Reading a minibinder's interface with a phospholipid N-methyltransferase

A tyrosine sits in a loop of the target, a phospholipid N-methyltransferase from Alphaproteobacteria, with a glycine, a proline and an arginine following it in the chain. Around it lies a largely hydrophobic site, faced by a 63-residue minibinder with two helices. None of the binders described here has been made or tested, and their structures and binding effects are all computed.

Target sequence: MIVTHDMAETLGFFRAWLKAPLRVAAVTPSGRALANLITCEIDRGTGPVIELGPGTGAFTRALLARGVRQEDLVLIESGAEFAENLHRRFPDARTLCMDAARLRRVHLFEGRLAGAVVSGLPLLSMPPRKVIGILSGAFGKMRPDGGFYQFTYGPRCPVPARLLDRLGLKAERIGGTLANLPPASVYRLSLIDHSPAGLGSGRMAIGSQTTSPRRELVPEAD

Starting binder: NSKGMTDKEKIEEAKKIWVKTVDKYVERIEEKRKAGELTEEVANELFAQFVKDFLEEVRKVLE

The two are predicted to dock like this:
């Protein structure tokens, strides 16, 4: 799926930055265009969704607009005040105030696996061990064909190729938007290989693949 | 200060500025991490500098 953006809206956003940078600089990374982009492959048929680091809930609202029911959402937020506000705003979603690196220790869906994870976490600034813990836990909670949707403030994948290789993951850029301050891209992480669930294979492929994000050096105009 | 640039050309230039400024930000994050100096305060300062650098450069394109 290709997400397009409005050139006039993008330039208007840039001009607003120039005229009132203090007011615009308070814009969250979860702006409307980014929220649409990070959720564009998710719908009612996706099944359960885990959101990591929802903050104020901009992606949460976009997930609901895509047809995900609150009862199918798990919200993992480490900030107590954010978590309290999320619970108040989304009372039928399951909000857990916890570190996302501890995700694998939690029962989430009574034997169901998530179809997607949406992440607002700042992976670029995290230690590699924490990134590995977050990704390992999330993929342990997803169906083998599920996607981990991560935004980043640059055009490149925020997870180093070495970590992707170690975890048996590939990264695909699904798009970017300049209508955010700063601009952002979204990457979908997924398993390179997977065994069909419930067939007794029991083997999950762990290895390197050549879907290197290095090929996306400069965003192109669409 | 590109009075003759089309909207499409302005967007392309803004994308190039974005790549340049974020690459510098990532480099500075990695330098601080390697030095054992990457605190939350330092990360916030580096992010603010990235946003400032991006806005200053984009201003030149839009004026």
């Amino acid at each position: 799926m290709i997400v397009t953006h409005d050139m006039a809206e993008t330039l208007g956003f840039f001009r607003a930055w120039l005229k009132a940078p203090l007011r615009v600089a308070a814009v969250t990374p979860s702006g409307r265009a980014l929220a649409n982009l990070i959720t564009c492959e998710i719908d009612r048929g996706t099944g359960p969704v885990i959101e990591l680091g929802p903050g104020t809930g901009a992606f949460t609202r976009a997930l609901l607009a895509r047809g995900v029911r609150q009862e199918d959402l798990v919200l993992i937020e480490s900030g107590a005040e954010f978590a309290e506000n999320l619970h108040r705003r989304f009372p039928d979603a399951r909000t857990l105030c916890m570190d996302a690196a501890r995700l694998r220790r939690v029962h989430l869906f009574e034997g169901r696996l998530a179809g997607a994870v949406v992440s607002g976490l700042p992976l670029l600034s995290m230690p590699p061990r924490k990134v590995i813990g977050i990704l390992s836990g999330a993929f342990g909670k997803m169906r083998p064909d599920g996607g981990f949707y991560q935004f980043t403030y640059g055009p490149r994948c925020p997870v180093p190729a070495r970590l992707l290789d170690r975890l048996g993951l590939k990264a695909e850029r699904i798009g970017g938007t300049l209508a955010n301050l700063p601009p952002a891209s979204v990457y979908r992480l997924s398993l390179i290989d997977h065994s069909p669930a419930g067939l007794g294979s029991g083997r999950m492929a762990i290895g390197s693949q050549t879907t290197s994000p290095r090929r996306e050096l400069v965003p192109e105009a669409d | 200060n590109s009075k003759g640039m089309t909207d499409k050309e302005k967007i392309e230039e803004a994308k190039k500025i974005w790549v340049k400024t974020v690459d510098k930000y990532v480099e500075r994050i990695e330098e601080k991490r390697k030095a054992g100096e990457l605190t939350e305060e330092v990360a916030n300062e580096l992010f603010a500098q990235f946003v400032k650098d991006f806005l200053e450069e984009v201003r030149k394109v839009l004026e």

In the starting model, the binder's first helix runs from target Met7 and Leu11, past that tyrosine, Tyr153, to target Leu124. Its second helix lies against target Phe14, Trp17 and Leu18 and the target loop from Leu181 to Pro183. Every mutation is in the binder, and each variant is built on and compared with the current lead, the best design up to that point.

Q: What does p.Phe50Tyr do to binding?

A: It weakens predicted binding. Binder Phe50, in the second helix, rests against target Pro182, and tyrosine adds a hydroxyl to that ring. The variant cannot be placed reliably on the target, so its contacts offer no explanation. The starting design remains the current lead.

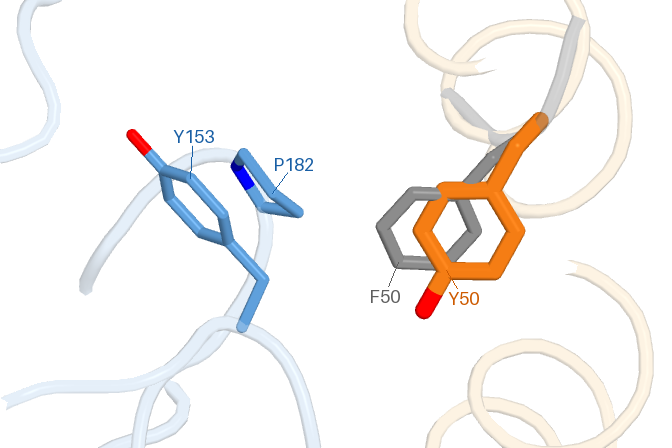
Binder p.Phe50Tyr is overlaid on the earlier pose near target Tyr153 and Pro182, with the old side chain gray, the new one orange and target residues blue. Dashes in these pictures mark polar contacts in a single prediction; the discussion ignores those that don't recur across predictions.

Q: Is p.Val58Thr a help, a hindrance or neither?

A: A predicted hindrance. Binder Val58, in the second helix, touches target Phe14, and no dependable binding position emerges once it changes. Threonine is about the same size but trades a methyl for a hydroxyl, which probably suits the aromatic neighbour less well.

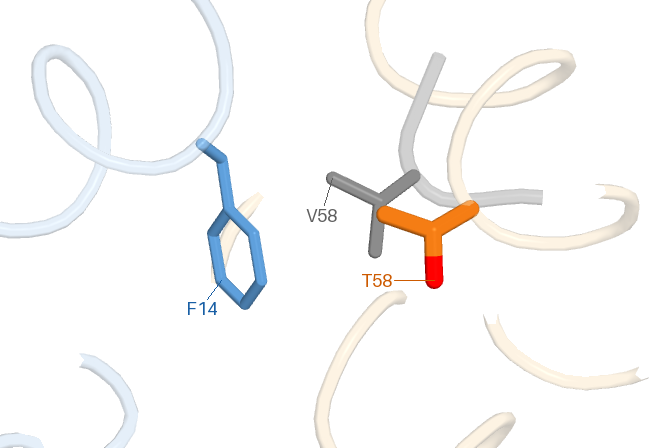
Binder p.Val58Thr is shown beside target Phe14.

Q: Can the p.Trp18Phe variant out-bind the current lead?

A: No, it is predicted to fall short. Binder Trp18, in the first helix, hydrogen-bonds to the backbone of target Tyr153 and nestles among target Tyr153, Gly154, Pro155, Leu178, Pro183 and Ala184. Phenylalanine is smaller and has no ring NH to donate that bond. Either loss could matter, though the variant's placement is too uncertain to tell.

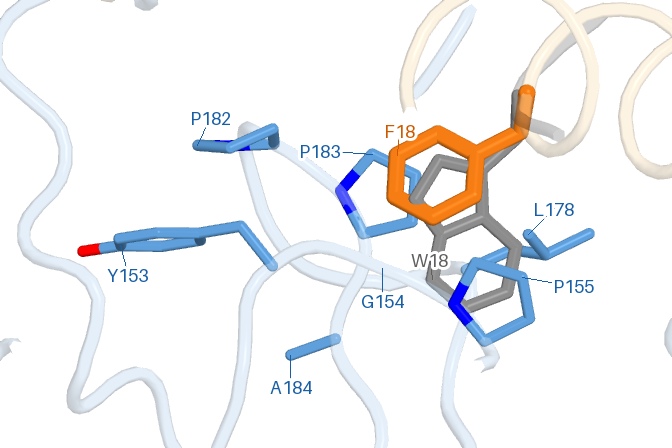
Binder p.Trp18Phe is overlaid on the earlier pose among target Tyr153, Pro155, Leu178 and Pro183.

Q: How does p.Trp18His/p.Phe54Trp affect the bound state?

A: The modelled bound state is destabilised, and its geometry is unclear. Histidine keeps a ring NH at binder position 18 but covers less surface. Binder Phe54, in the second helix, fits against target Phe14, Trp17 and Pro183, where tryptophan may be too bulky. The two effects cannot be separated.

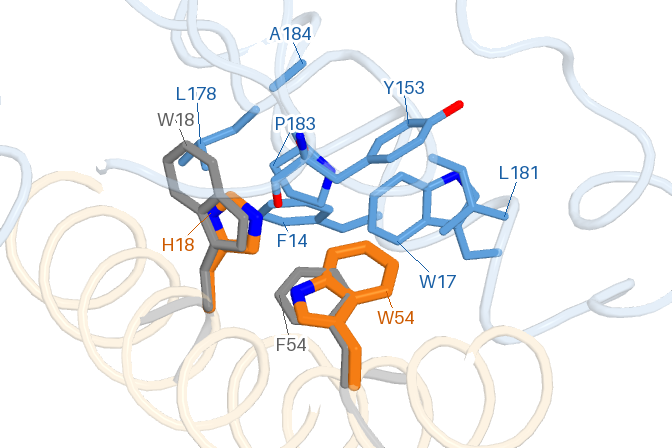
Binder p.Trp18His/p.Phe54Trp is overlaid on the earlier pose near target Phe14, Trp17, Tyr153 and Pro183.

Q: What happens to binding with p.Arg33Phe/p.Val58Ser?

A: It is predicted to weaken. Binder Arg33, in the first helix, hydrogen-bonds to the backbone of target Leu124 and Met126, which a phenylalanine side chain cannot do. Serine at binder position 58 offers target Phe14 less hydrocarbon than valine does. Both are plausible costs, but there is no trustworthy model of the complex in which to check them.

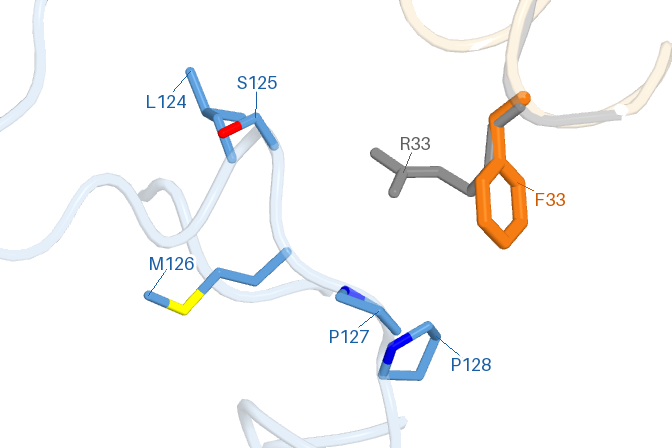
Binder p.Arg33Phe is overlaid on the earlier pose beside target Leu124, Ser125 and Met126.

Q: What is the verdict on p.Asp7Phe/p.Trp18Tyr: help, hindrance or neither?

A: A large hindrance in the prediction, with no settled placement. Binder Asp7, early in the first helix, touches target Leu11, and its replacement is not tried alone. Tyrosine joins phenylalanine and histidine as a smaller ring at binder position 18 in a losing variant, suggesting that tryptophan's breadth and the position of its NH suit this hollow.

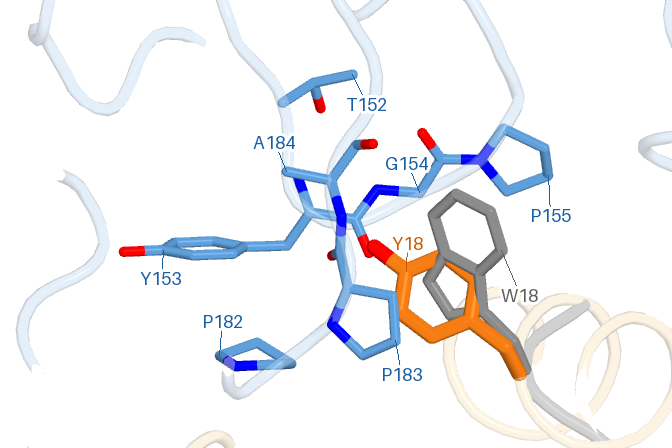
Binder p.Trp18Tyr is overlaid on the earlier pose among target Tyr153, Gly154, Pro155 and Pro183.

Q: Can p.Val26Tyr/p.Phe54His beat the current lead?

A: No, its computed binding falls far short. Binder Val26, in the first helix, meets target Leu124, and tyrosine needs much more room. Histidine at binder position 54 brings polar nitrogens to a spot lined by target Phe14, Trp17 and Pro183. The complex is not reliably modelled, and either mutation could be responsible.

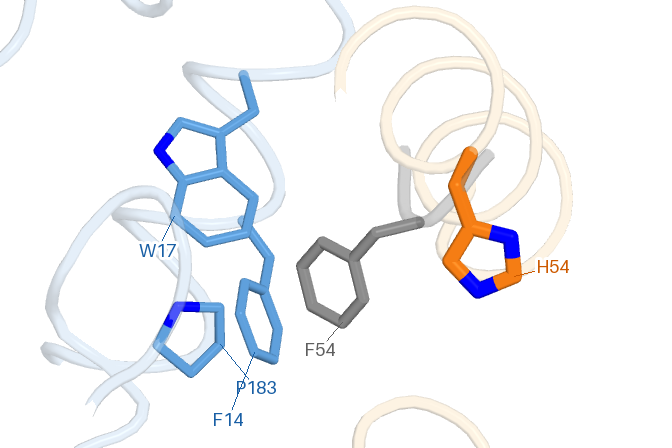
Binder p.Phe54His is overlaid on the earlier pose against target Phe14, Trp17 and Pro183.

Q: How would you characterise the impact of p.Phe47His/p.Phe54Leu on the bound state?

A: It is predicted to be destabilised, leaving the binder's position in doubt. Binder Phe47, in the second helix, lies against target Tyr153 and Pro182, and histidine makes it more polar. Leucine keeps binder position 54 hydrophobic but gives up the flat ring. Poorer packing at one or both sites is a reasonable guess.

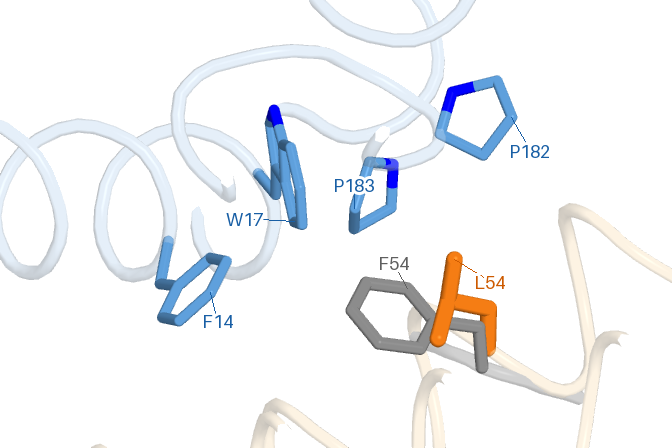
Binder p.Phe54Leu is overlaid on the earlier pose near target Phe14, Trp17, Pro182 and Pro183.

Q: What does p.Lys15Trp do to binding?

A: It weakens computed binding. Binder Lys15, in the first helix, leans on target Leu178. A rigid indole may fit poorly where a slender, flexible chain lies, although no convincing arrangement is available to show this. The starting design is still the current lead.

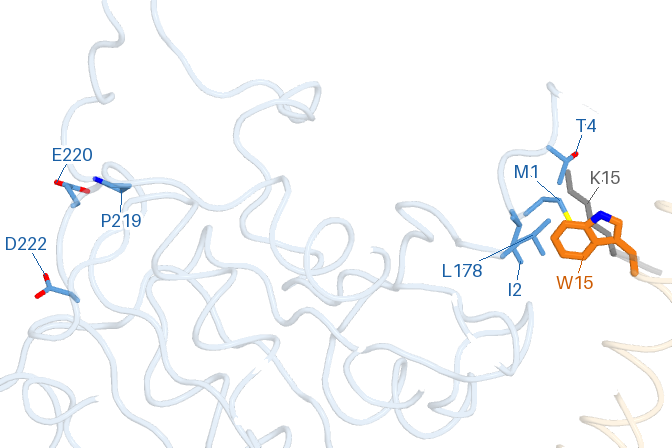
Binder p.Lys15Trp is shown with target residues including Met1, Ile2, Leu178 and Glu220.

Q: Does p.Ala14Ile help, hinder or do neither?

A: It helps predicted binding greatly, and this variant becomes the current lead. Binder position 14, in the first helix, touches target Phe14 both before and after, but the larger, branched isoleucine probably fills the space beside the ring more completely. Nearby, binder Leu55 shifts from target Trp17 to target Leu18, while binder Leu62 loses touch with that leucine.

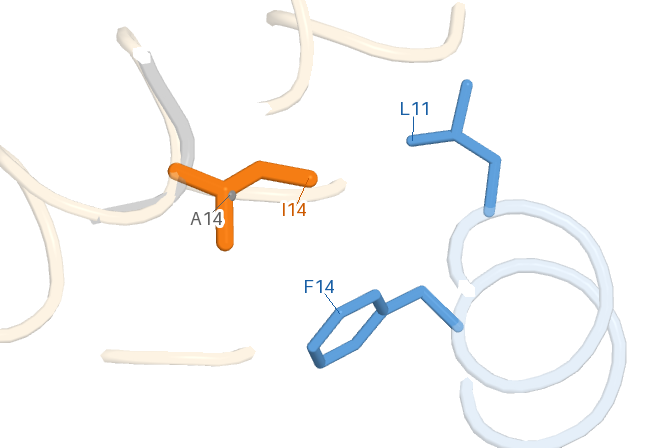
Binder p.Ala14Ile is shown beside target Leu11 and Phe14.

Q: Can adding p.Arg59Leu improve on the current lead?

A: No, modelled binding falls short. Binder position 59, in the second helix, contacts target Leu18 with either side chain. The losses come elsewhere: binder Arg33 gives up its hydrogen bond to the backbone of target Leu124, and binder Val51 parts from target Leu181. This may reflect a small shift of the whole binder.

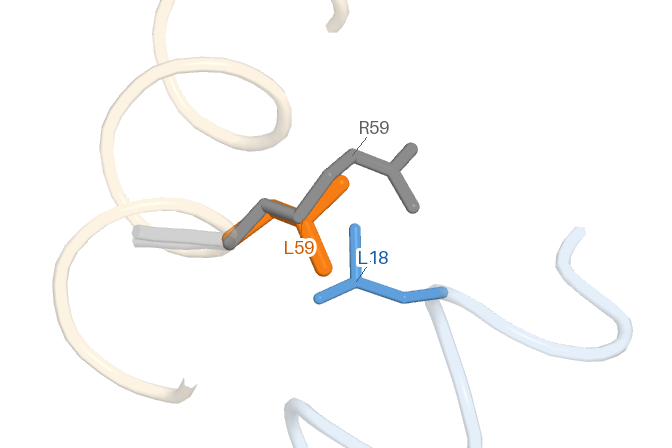
Binder p.Arg59Leu is shown next to target Leu18.

Q: What is the impact of p.Phe47Glu on the bound state?

A: It is strongly destabilised in the prediction, and no credible docking remains. Glutamate removes the ring that meets target Tyr153 and Pro182 and puts a negative charge there. Burying a carboxylate without a partner is costly, which likely contributes.

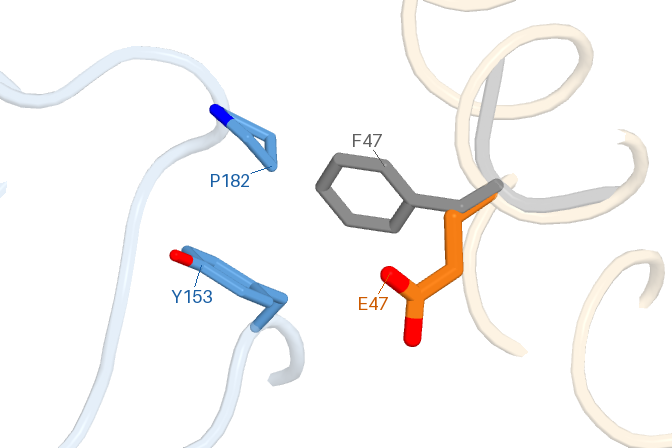
Binder p.Phe47Glu is overlaid on the earlier pose beside target Tyr153 and Pro182.

Q: What does p.Leu55Ile/p.Arg59Lys do to binding?

A: It lowers predicted affinity. In the second helix, binder Ile55 keeps leucine's contact with target Leu181 but exchanges target Leu18 for Trp17. Binder Lys59 still reaches target Leu18, while binder Val51 loses target Leu181. Even conservative mutations can apparently disturb the packing, though neither can be blamed individually.

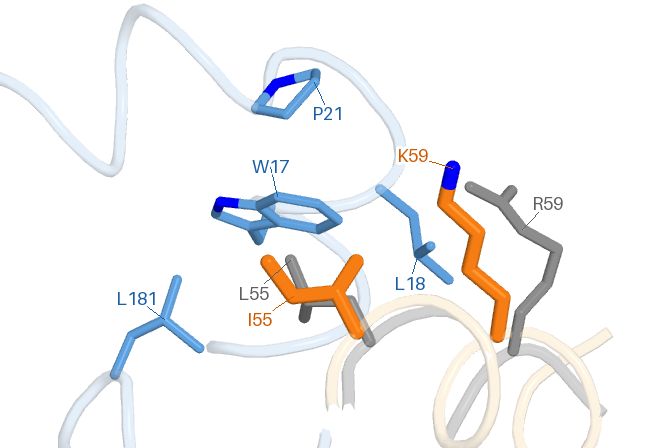
Binder p.Leu55Ile/p.Arg59Lys is shown with target Trp17, Leu18, Pro21 and Leu181.

Q: Would you call p.Leu55Glu a help, a hindrance or neither?

A: A major hindrance to predicted binding. Binder Leu55 bridges target Leu18 and Leu181, whereas the glutamate variant finds no well-defined seat. Those leucine side chains probably offer a charged group nothing in return for the water it must shed.

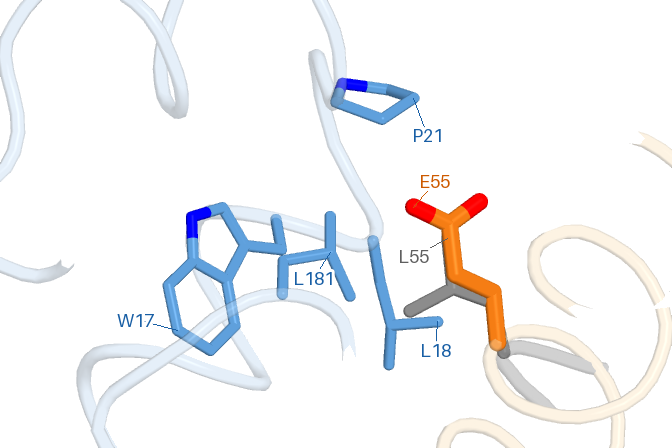
Binder p.Leu55Glu is overlaid on the earlier pose among target Trp17, Leu18, Pro21 and Leu181.

Q: Can p.Phe50Tyr, now made alongside binder Ile14, out-bind the current lead?

A: Yes, it is predicted to, and the mutation is carried forward. Binder Tyr50 keeps the contact with target Pro182 and adds a hydrogen bond to the backbone of target Tyr153. The same mutation loses in the starting design, which differs only at binder position 14. Perhaps isoleucine there seats the binder so that the hydroxyl can find its partner.

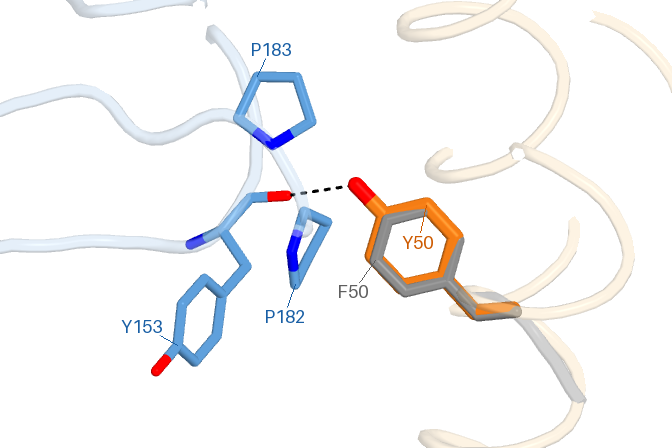
Binder p.Phe50Tyr is shown with target Tyr153, Pro182 and Pro183.

Q: How does p.Lys10Gln affect the bound state?

A: Its predicted stability is about the same, so the current lead keeps lysine. Binder Lys10, in the first helix, touches target Leu11 and sits near the like charge of target Arg15. Glutamine preserves the contact and removes the charge, so that repulsion seems to cost little.

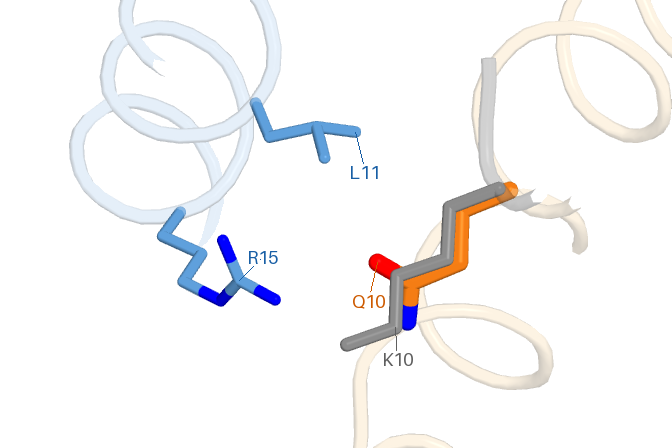
Binder p.Lys10Gln is shown near target Leu11 and Arg15.

Q: What does p.Val22Tyr/p.Asp23Asn do to binding?

A: It strengthens predicted binding, and both first-helix mutations are kept. Binder Val22 touches only target Gly154, while Tyr22 spreads across target Leu124, Tyr153, Gly154, Pro155 and Arg156. At binder position 23, a salt bridge to target Arg156 becomes a hydrogen bond, and binder Leu38, in a loop, gains contact with target Ser125. The wider coverage may help, but neither mutation is tried alone, so the credit belongs to the pair.

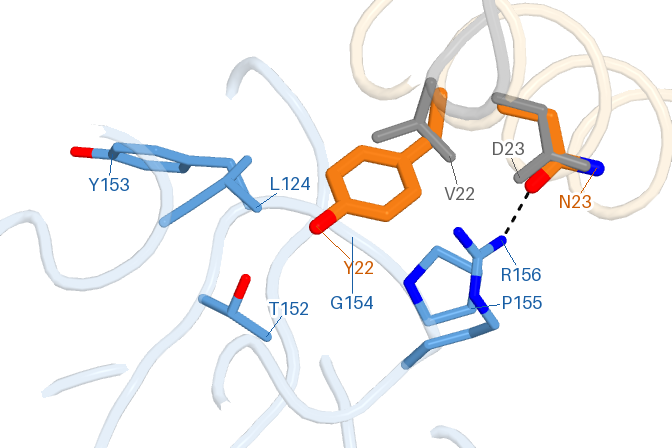
Binder p.Val22Tyr/p.Asp23Asn is shown with target Leu124, Tyr153, Gly154, Pro155 and Arg156.

The best design overall carries p.Ala14Ile/p.Val22Tyr/p.Asp23Asn/p.Phe50Tyr. It is predicted to bind far better than the start, and its interface is modelled with confidence.

Final binder: NSKGMTDKEKIEEIKKIWVKTYNKYVERIEEKRKAGELTEEVANELFAQYVKDFLEEVRKVLE

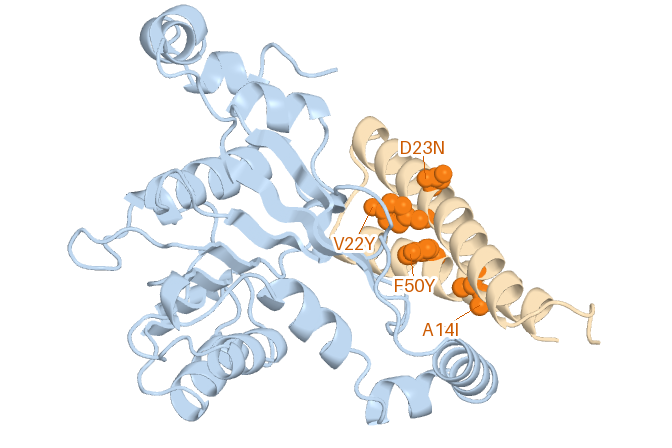
The whole final complex is shown with the target pale blue, the binder pale orange and the side chains that differ from the start as orange spheres.

The predictions favour a binder that covers target Phe14 and its neighbours with well-fitted hydrophobic side chains. Isoleucine at binder position 14 gives the largest gain, accompanied by binder Phe54, Leu55 and Val58. Around target Tyr153 and Pro182 they favour aromatic rings: binder Phe47 for packing, and binder Trp18 and Tyr50 for packing combined with hydrogen bonds to the target backbone. That tyrosine pays off only in the design with binder Ile14. Binder Tyr22 and Asn23 are favoured together near target Arg156, while binder Arg33 supplies backbone hydrogen bonds at target Leu124 and Met126.

The same predictions argue most clearly against glutamate at binder positions 47 and 55. They also disfavour smaller rings at binder position 18, polar side chains at 58, tryptophan at 15 and leucine in place of arginine at 59. Every variant replacing binder Phe54 fares worse too, although each carries a second mutation.